The target is a bacterial DUF3795 domain-containing protein.

Target sequence: MEILSRCGFRCDLCPAYNPNIKSFDDKKEVSEKWQKYFGFYLAPEKVGCDGCINNEAPLDTECRVRPCVNEKKLENCAYCEDFGCDKLKSRMNAFEEVISKFADIPERDYRIFLIPFNSKKHLMEIREHP

Starting binder sequence: GGSKEGSLKAIDKKRLKKAVEKKYGIKLSDKEFDKAFKEMKRLAKENGYEVIEVNPDIMMILRRDLKRLLKKAEKKKSPDNLVVKMIKAVLAQ

Predicted complex (target, then binder):
């Protein structure tokens, strides 16, 4: 089942999404790959997220998008007239910055650790098929 | 560690321009390079290779597909020498 966060992350594909975690080794890999690609360290024992929707304690406590989308009573940023604002751009730019930084990306790493966070693509698919 | 052939080459236009200029000892205008970069993308798509377009300046393609594209580009009747140089520069990384 496709689960799209307010900023366009695919929670159903996210390696830190609790239903997607099979073992502690999975948590260790998330910790390692997030530091490698996003420069964000999260200890393996802290890895685990119940997603953006209907969750009082989301993993990203610094998110500026979720409060904005909730205040506007939108499902996600694809439905916002101010699409591409600076809050959303910081999410979309993070993916592009990772891709521009690494000359070689293992196909598995792209599929598991990068595709879930291609918010621009996920949101634009919605905007093109309202 | 996986095989380099099982990886995606992430190609940034600006970084590639610098790499080509350094590798071949040449100076290229932005307009010349932009045209060649777009042609490389077009040729990859024409040959049925998956091109992941992150934005207008960044693409990804499997390393093995890029190697196949190089062979095809080198064998054309009127080879685009800049496109060939670009592909070689990416593969040398």
């Amino acid at each position: 089942m496709e689960i799209l966060s307010r900023c366009g992350f695919r929670c159903d594909l996210c390696p830190a999404y609790n239903p997607n975690i099979k073992s502690f080794d999975d948590k260790k890999e998330v910790s390692e790959k997030w530091q490698k690609y996003f420069g964000f360290y999260l200890a393996p024992e802290k890895v685990g997220c119940d997603g953006c929707i209907n969750n009082e304690a989301p993993l990203d406590t610094e998110c500026r998008v979720r409060p904005c989308v909730n205040e506007k009573k939108l499902e996600n940023c694809a439905y916002c007239e101010d699409f591409g604002c600076d809050k959303l751009k910081s999410r979309m730019n993070a993916f592009e910055e990772v891709i521009s930084k690494f000359a070689d990306i293992p196909e598995r790493d792209y599929r598991i650790f990068l595709i879930p966070f291609n918010s621009k693509k996920h949101l634009m698919e919605i905007r093109e098929h309202p | 560690g996986g095989s380099k052939e099982g990886s995606l080459k992430a190609i940034d236009k600006k970084r590639l321009k610098k790499a080509v200029e350094k590798k071949y000892g040449i100076k290229l205008s932005d307009k010349e390079f932009d045209k060649a970069f777009k042609e490389m993308k077009r040729l990859a798509k024409e040959n049925g290779y998956e091109v992941i377009e992150v934005n207008p300046d960044i693409m990804m393609i499997l390393r093995r597909d890029l190697k196949r594209l190089l062979k095809k580009a080198e064998k054309k009747k009127s080879p685009d020498n800049l496109v060939v140089k670009m592909i070689k520069a990416v593969l040398a990384q």

Every structure and every change in binding described here is predicted by computation, and none is confirmed by measurement.

Does changing R to K at position 15 make a better binder than the starting sequence? Yes, it is predicted to be the better binder. From the binder's first helix, both side chains hydrogen-bond to the backbone of target S100, so the contacts do not explain the gain. This mutant becomes the parent sequence.

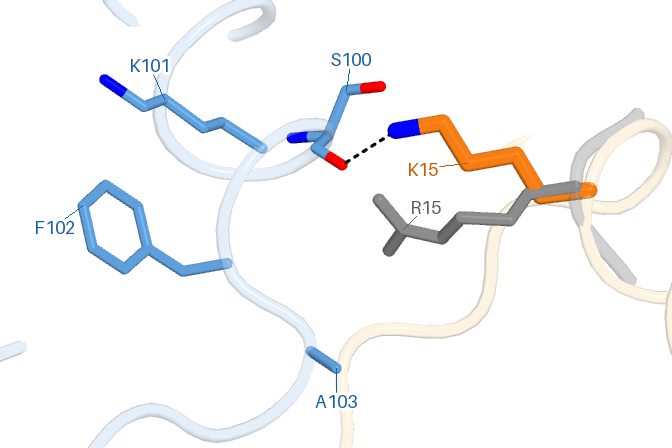
R to K at position 15 near target S100 to A103, with the old side chain gray, the new one orange and target residues blue. Each close-up shows one of several predicted models, with close polar atoms joined by dashes; a bond that most other predictions lack is treated as absent in the text.

How would you characterise the effect of K to S at position 15? It is unfavourable: predicted binding suffers. Serine is probably too short to reach the backbone of target S100, and that hydrogen bond disappears. Binder D12 and I58 also lose their hold on S100. The parent sequence keeps K15.

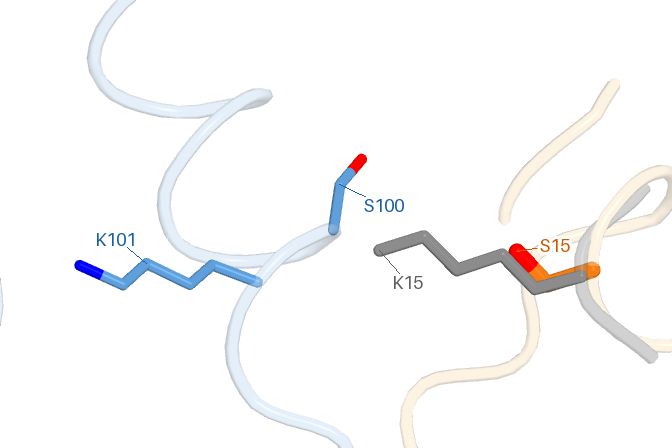
K to S at position 15, with target S100 and K101.

Does V to K at position 54 impair binding? Yes, predicted binding is severely impaired. V54, on the binder's second strand, rests against F95, E96 and I99 of a target helix. The mutant cannot be placed reliably on the target, plausibly because a long, charged side chain suits this largely nonpolar patch poorly. Valine stays.

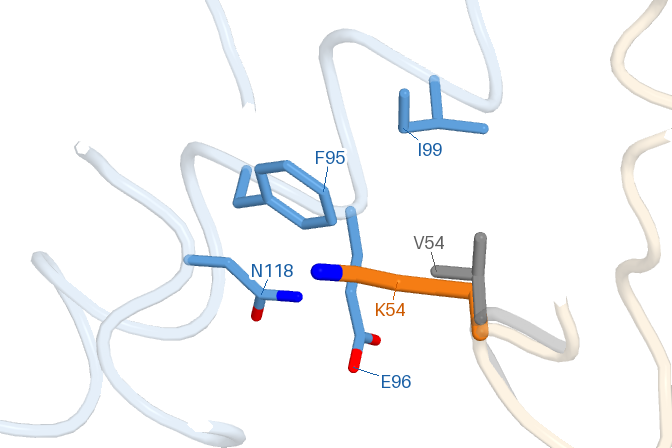
V to K at position 54, overlaid on the parent's pose, with target F95, E96, I99 and N118.

Is a mutant with E to D at position 5 and I to L at position 52 a better binder than the parent sequence? No, it is predicted to be poorer. The shorter D5, in a binder loop, loses the contact with target R108, while L52 meets target Y110 as isoleucine does. Binder G6 and A10 lose their backbone hydrogen bonds to target E107 and A103, and binder E50 comes near the like-charged E107. These shifts may outweigh the new contacts of binder L8 and M60. Neither mutation can be blamed individually, and neither is kept.

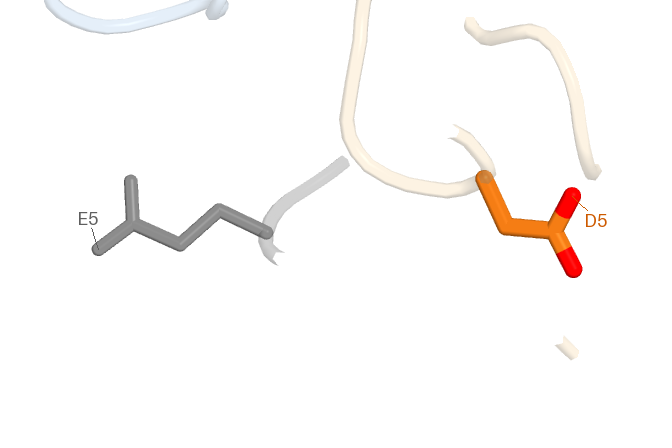
E to D at position 5, with the old binder overlaid on the new pose and no target residue close enough to draw.

What is the effect of L to K at position 8 together with Q to M at position 93? It is unfavourable: computed binding weakens. On the binder's first strand, K8 retains leucine's backbone hydrogen bond to target I105 and its contact with target Y110, and adds a salt bridge to target E107. However, binder K9 loses its salt bridge to target D104, so one ion pair may simply be traded for another. Position 93 only grazes the target with either residue. Both mutations are dropped.

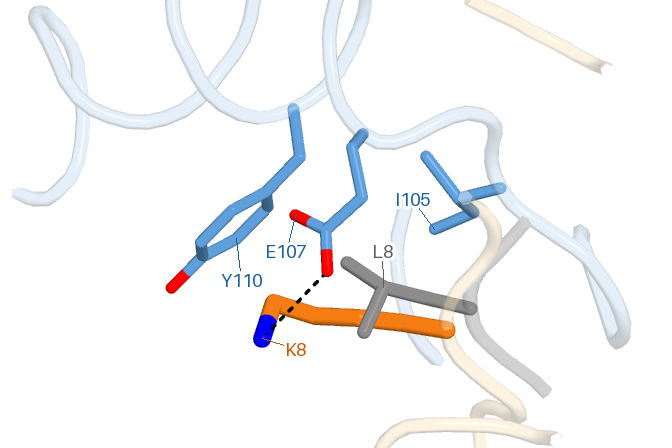
L to K at position 8, with target I105, E107 and Y110.

Does K to I at position 9 impair binding? Yes, binding is predicted to be impaired. K9, on the binder's first strand, lies against target D104 and forms a salt bridge with it. Isoleucine has no charge to offer and hardly reaches the target, and binder A10 loses its packing with target A103. The lysine, which seems to help secure this strand, is retained.

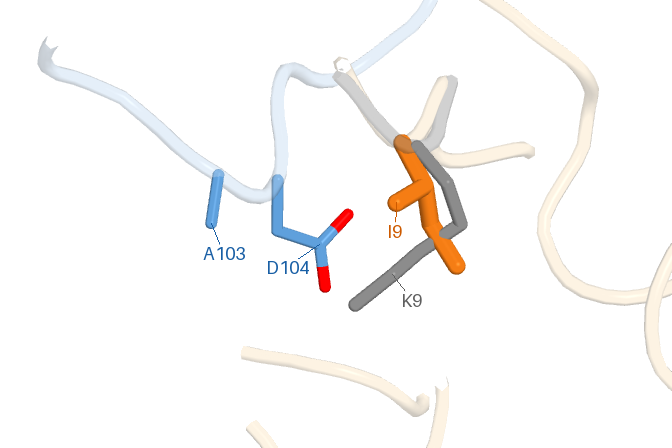
K to I at position 9, with target A103 and D104.

Is the version with E to K at position 5 a better binder than the parent sequence? No, they are predicted to be on par. Binder E5 leans on target R108, whereas K5 only brushes target E107. That a charge reversal matters so little suggests that the R108 contact is dispensable. The parent sequence is unchanged.

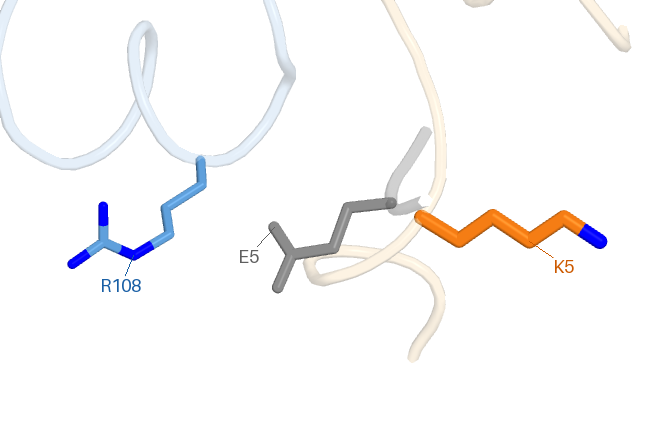
E to K at position 5, with target R108.

How does S to T at position 7 affect binding? Favourably: predicted binding improves. S7, on the binder's first strand, only skims target D104 to E107. Threonine settles against D104, and binder G6 gains a hydrogen bond to E107. The added methyl group and threonine's preference for strands may both help seat this segment. The mutation is carried forward.

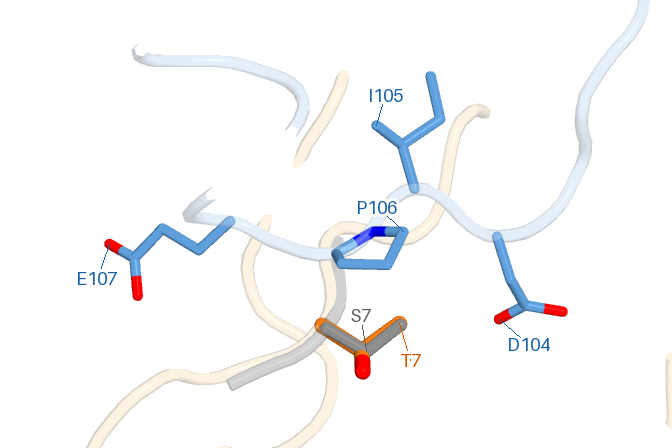
S to T at position 7, with target D104, I105, P106 and E107.

Does L to Q at position 8 impair binding? Yes, the predicted loss is large. Binder L8 pairs with target I105 through its backbone and lays its side chain against target Y110. No dependable complex emerges with glutamine, whose polar amide is probably a poor substitute for leucine beside that ring. The mutation is discarded.

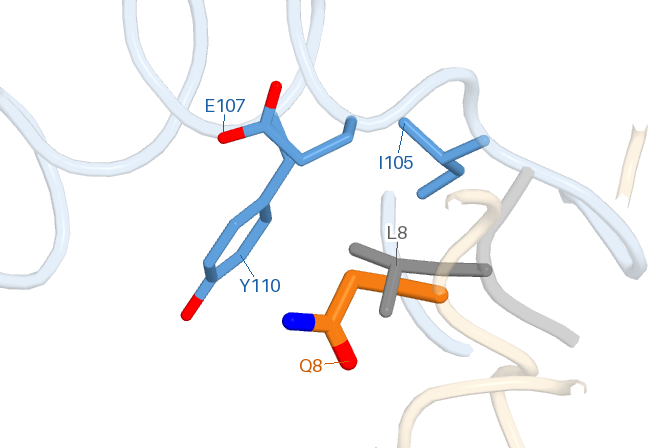
L to Q at position 8, with target I105, E107 and Y110.

Does combining L to Y at position 8 with L to Y at position 62 give a better binder? Yes, it is predicted to outperform the parent sequence. Binder Y8 preserves the contacts with target I105 and Y110 and also reaches target E107. On the binder's third strand, Y62 touches E107 as leucine does, but adds a hydrogen bond to it. Tyrosine's broad ring and hydroxyl seem suited to a site with both aromatic and acidic residues, though this mutant cannot apportion the credit. Both mutations enter the parent sequence.

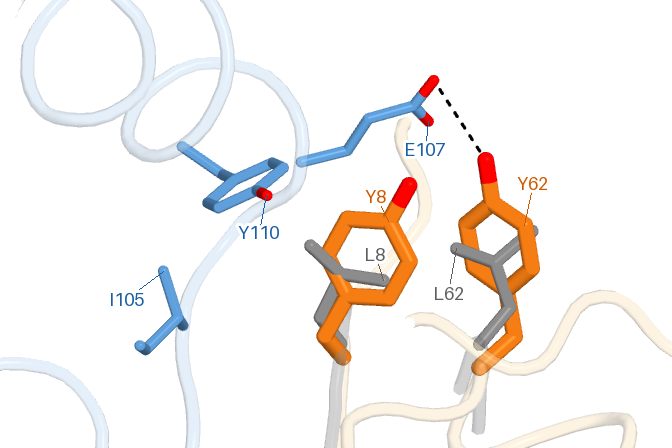
L to Y at positions 8 and 62, with target I105, E107 and Y110.

How would you describe the effect of T to F at position 7? It is unfavourable: modelled binding suffers. In the current parent sequence, T7 sits against both D104 and P106 of the target strand, but phenylalanine keeps only the P106 contact. With threonine ahead of both serine and phenylalanine, the position appears to favour a compact, branched side chain. T7 remains.

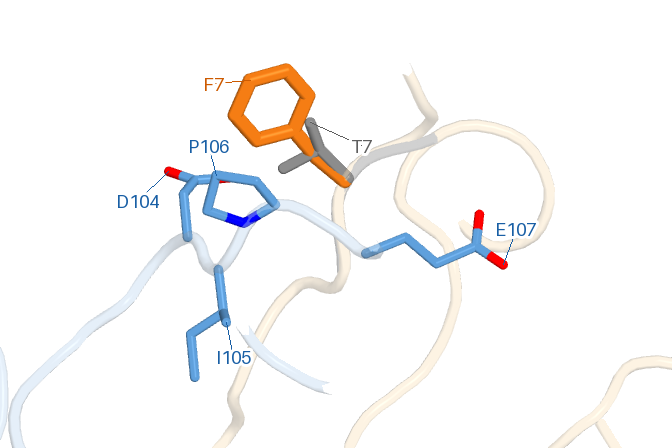
T to F at position 7, with target D104, I105, P106 and E107.

Do K to E at position 15 and I to A at position 58 together impair binding? No, predicted binding is left about intact. Binder E15 and D12 make no hydrogen bond to target S100, and A58, on the third strand, gives up most of isoleucine's contact with target I99 and S100. A new contact between binder A10 and target I105 may compensate, but the contacts do not fully explain this tolerance. It cautions against attributing the serine result at position 15 to lost S100 bonds alone. Neither mutation is adopted.

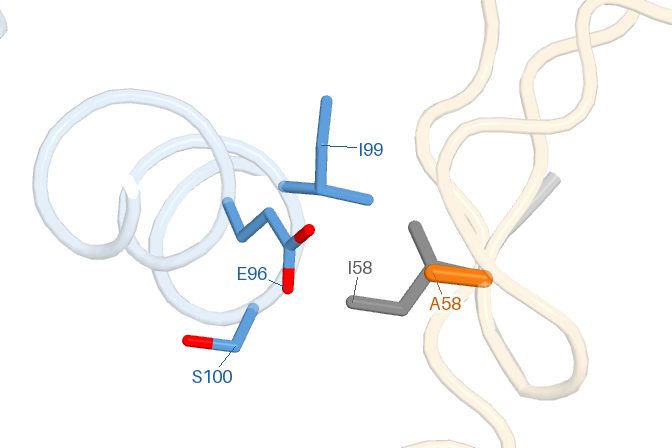
I to A at position 58, with target E96, I99 and S100.

Is the version with Y to L at position 8 a better binder than the parent sequence? No, it is expected to bind less well. Leucine maintains the contacts with target I105 and Y110 but loses the one with E107. Because binder Y62 is still present, this mutant shows that Y8 makes its own predicted contribution, probably by spanning E107 and Y110. Y8 is kept.

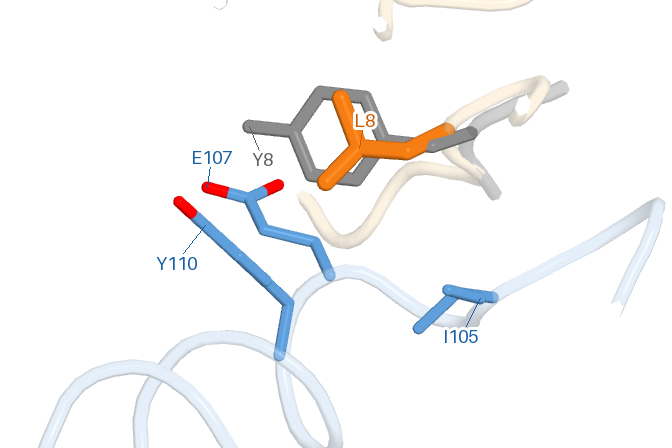
Y to L at position 8, with target I105, E107 and Y110.

What does V to E at position 54 do to binding? The effect is unfavourable: predicted binding declines. Glutamate still touches target F95 and forms hydrogen bonds to target Y110 and N118, but gives up valine's contacts with E96 and I99. Binder N55 and I58 also lose packing against target E96 and S100, respectively. Since both charges fare worse here, nonpolar fit probably matters more than added hydrogen bonds. The parent sequence keeps V54.

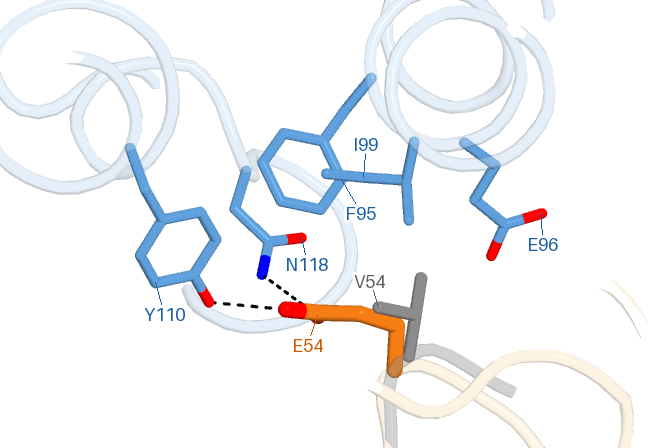
V to E at position 54, with target F95, E96, I99, Y110 and N118.

Does K to Y at position 9, combined with M to N at position 60, impair binding? Yes, predicted binding falls sharply, and the mutant's placement on the target is uncertain. In the parent sequence, K9 pairs with target D104, while M60, on the third strand, lies against target I99 and Y110. Tyrosine cannot form the salt bridge, and asparagine is shorter and more polar than methionine. Either or both could be responsible, and neither is carried forward.

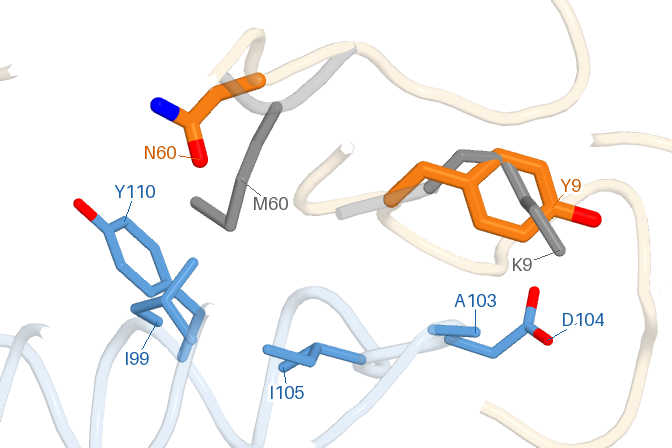
M to N at position 60 and K to Y at position 9, overlaid on the parent's pose, with target I99, A103, D104, I105 and Y110.

Does Q to R at position 93 make a better binder than the parent sequence? No, the predictions put them about level. This residue ends the binder chain and only grazes target A103 and D104 in either form. Arginine forms no salt bridge to D104, so the added charge appears to go unused. Q93 stays.

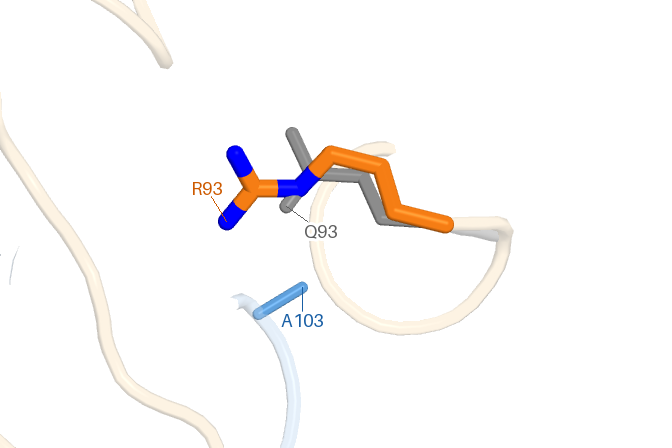
Q to R at position 93, with target A103.

What is the combined effect of K to I at position 9 and K to L at position 15? It is strongly unfavourable for predicted binding, and no convincing bound arrangement is found. These nonpolar side chains can supply neither the salt bridge to target D104 nor the hydrogen bond to target S100. Isoleucine at position 9 alone is less damaging in an earlier parent, so leucine may add to the harm, though the backgrounds differ. Both lysines are retained.

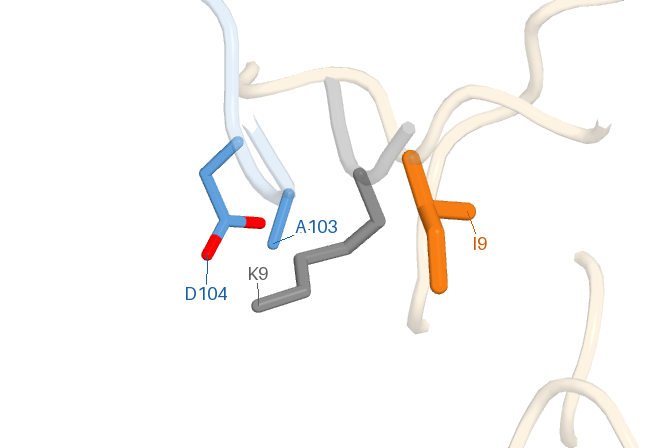
K to I at position 9, with target A103 and D104.

Does R to H at position 63 impair binding? No, computed binding is essentially unaltered. R63, in the binder's third helix, forms a salt bridge with target D104, while histidine makes no lasting contact. Binder I58 gains a contact with target E96. The R63 bridge may be expendable because binder K9 still pairs with D104. The parent sequence stands.

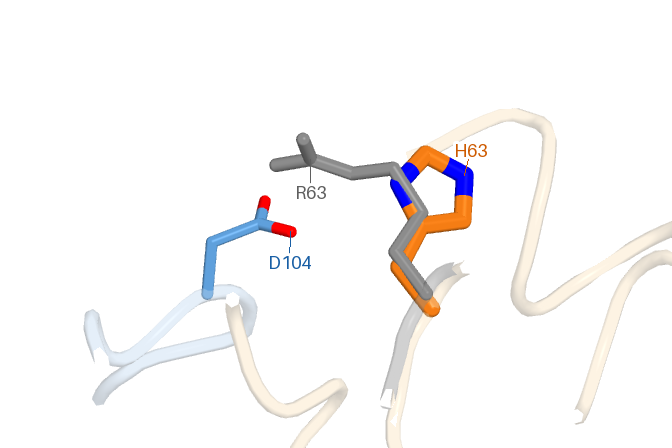
R to H at position 63, with target D104.

Is a mutant with Y to R at position 8 and Y to K at position 62 a better binder than the parent sequence? No, it is predicted to be far poorer. Binder R8 keeps tyrosine's contacts and adds a salt bridge to target E107, but K62 loses the hydrogen bond to E107 and scarcely meets it. Binder T7 also loses its contact with target D104, and binder D12 its hydrogen bond to target S100. The mutations' shares cannot be separated, but charge complementarity alone does not seem to replace the two rings. Both tyrosines stay.

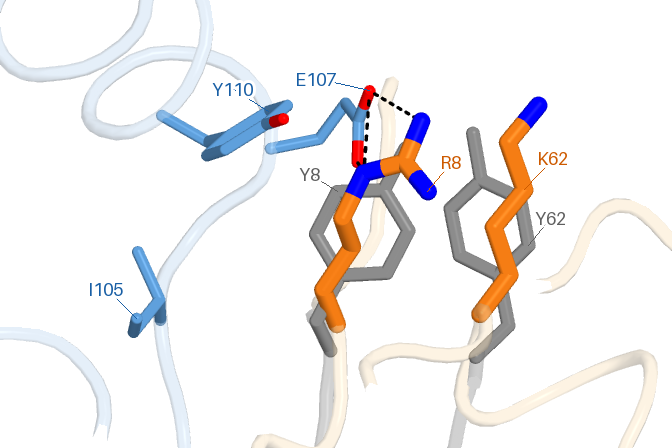
Y to R at position 8 and Y to K at position 62, with target I105, E107 and Y110.

The best design overall carries S to T at position 7, L to Y at positions 8 and 62, and R to K at position 15. It is predicted to bind far better than the starting sequence, with a confidently modelled interface.

Final binder sequence: GGSKEGTYKAIDKKKLKKAVEKKYGIKLSDKEFDKAFKEMKRLAKENGYEVIEVNPDIMMIYRRDLKRLLKKAEKKKSPDNLVVKMIKAVLAQ

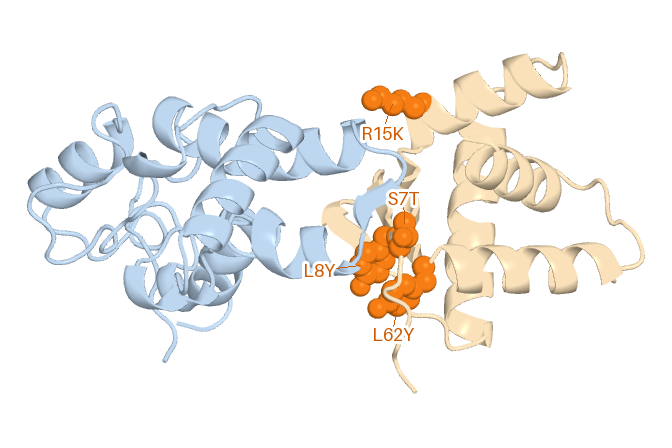
The final complex, with the target pale blue, the binder pale orange and the side chains that differ from the start as orange spheres.

The predictions favour a binder that pairs with the target's short strand, with backbone hydrogen bonds from binder G6, Y8 and A10 to target E107, I105 and A103. Along this binder segment, they favour a compact threonine at position 7, a tyrosine at position 8 spanning target E107 and Y110, and a lysine at position 9 for target D104. Binder Y62 adds a hydrogen bond to E107, although its separate benefit is untested.

Beside this pairing, target F95, I99 and Y110 appear to want nonpolar cover, supplied by binder I52, V54 and M60, with the clearest evidence at position 54. At binder position 15, near target S100, lysine is predicted to beat arginine and serine. Binder positions 5, 63 and 93 tolerate some change.

The predictions argue against charge at binder position 54, glutamine at position 8, a bulky ring at position 7 and loss of the lysine at position 9. They also discourage adding a salt bridge or hydrogen bond at the expense of existing contacts.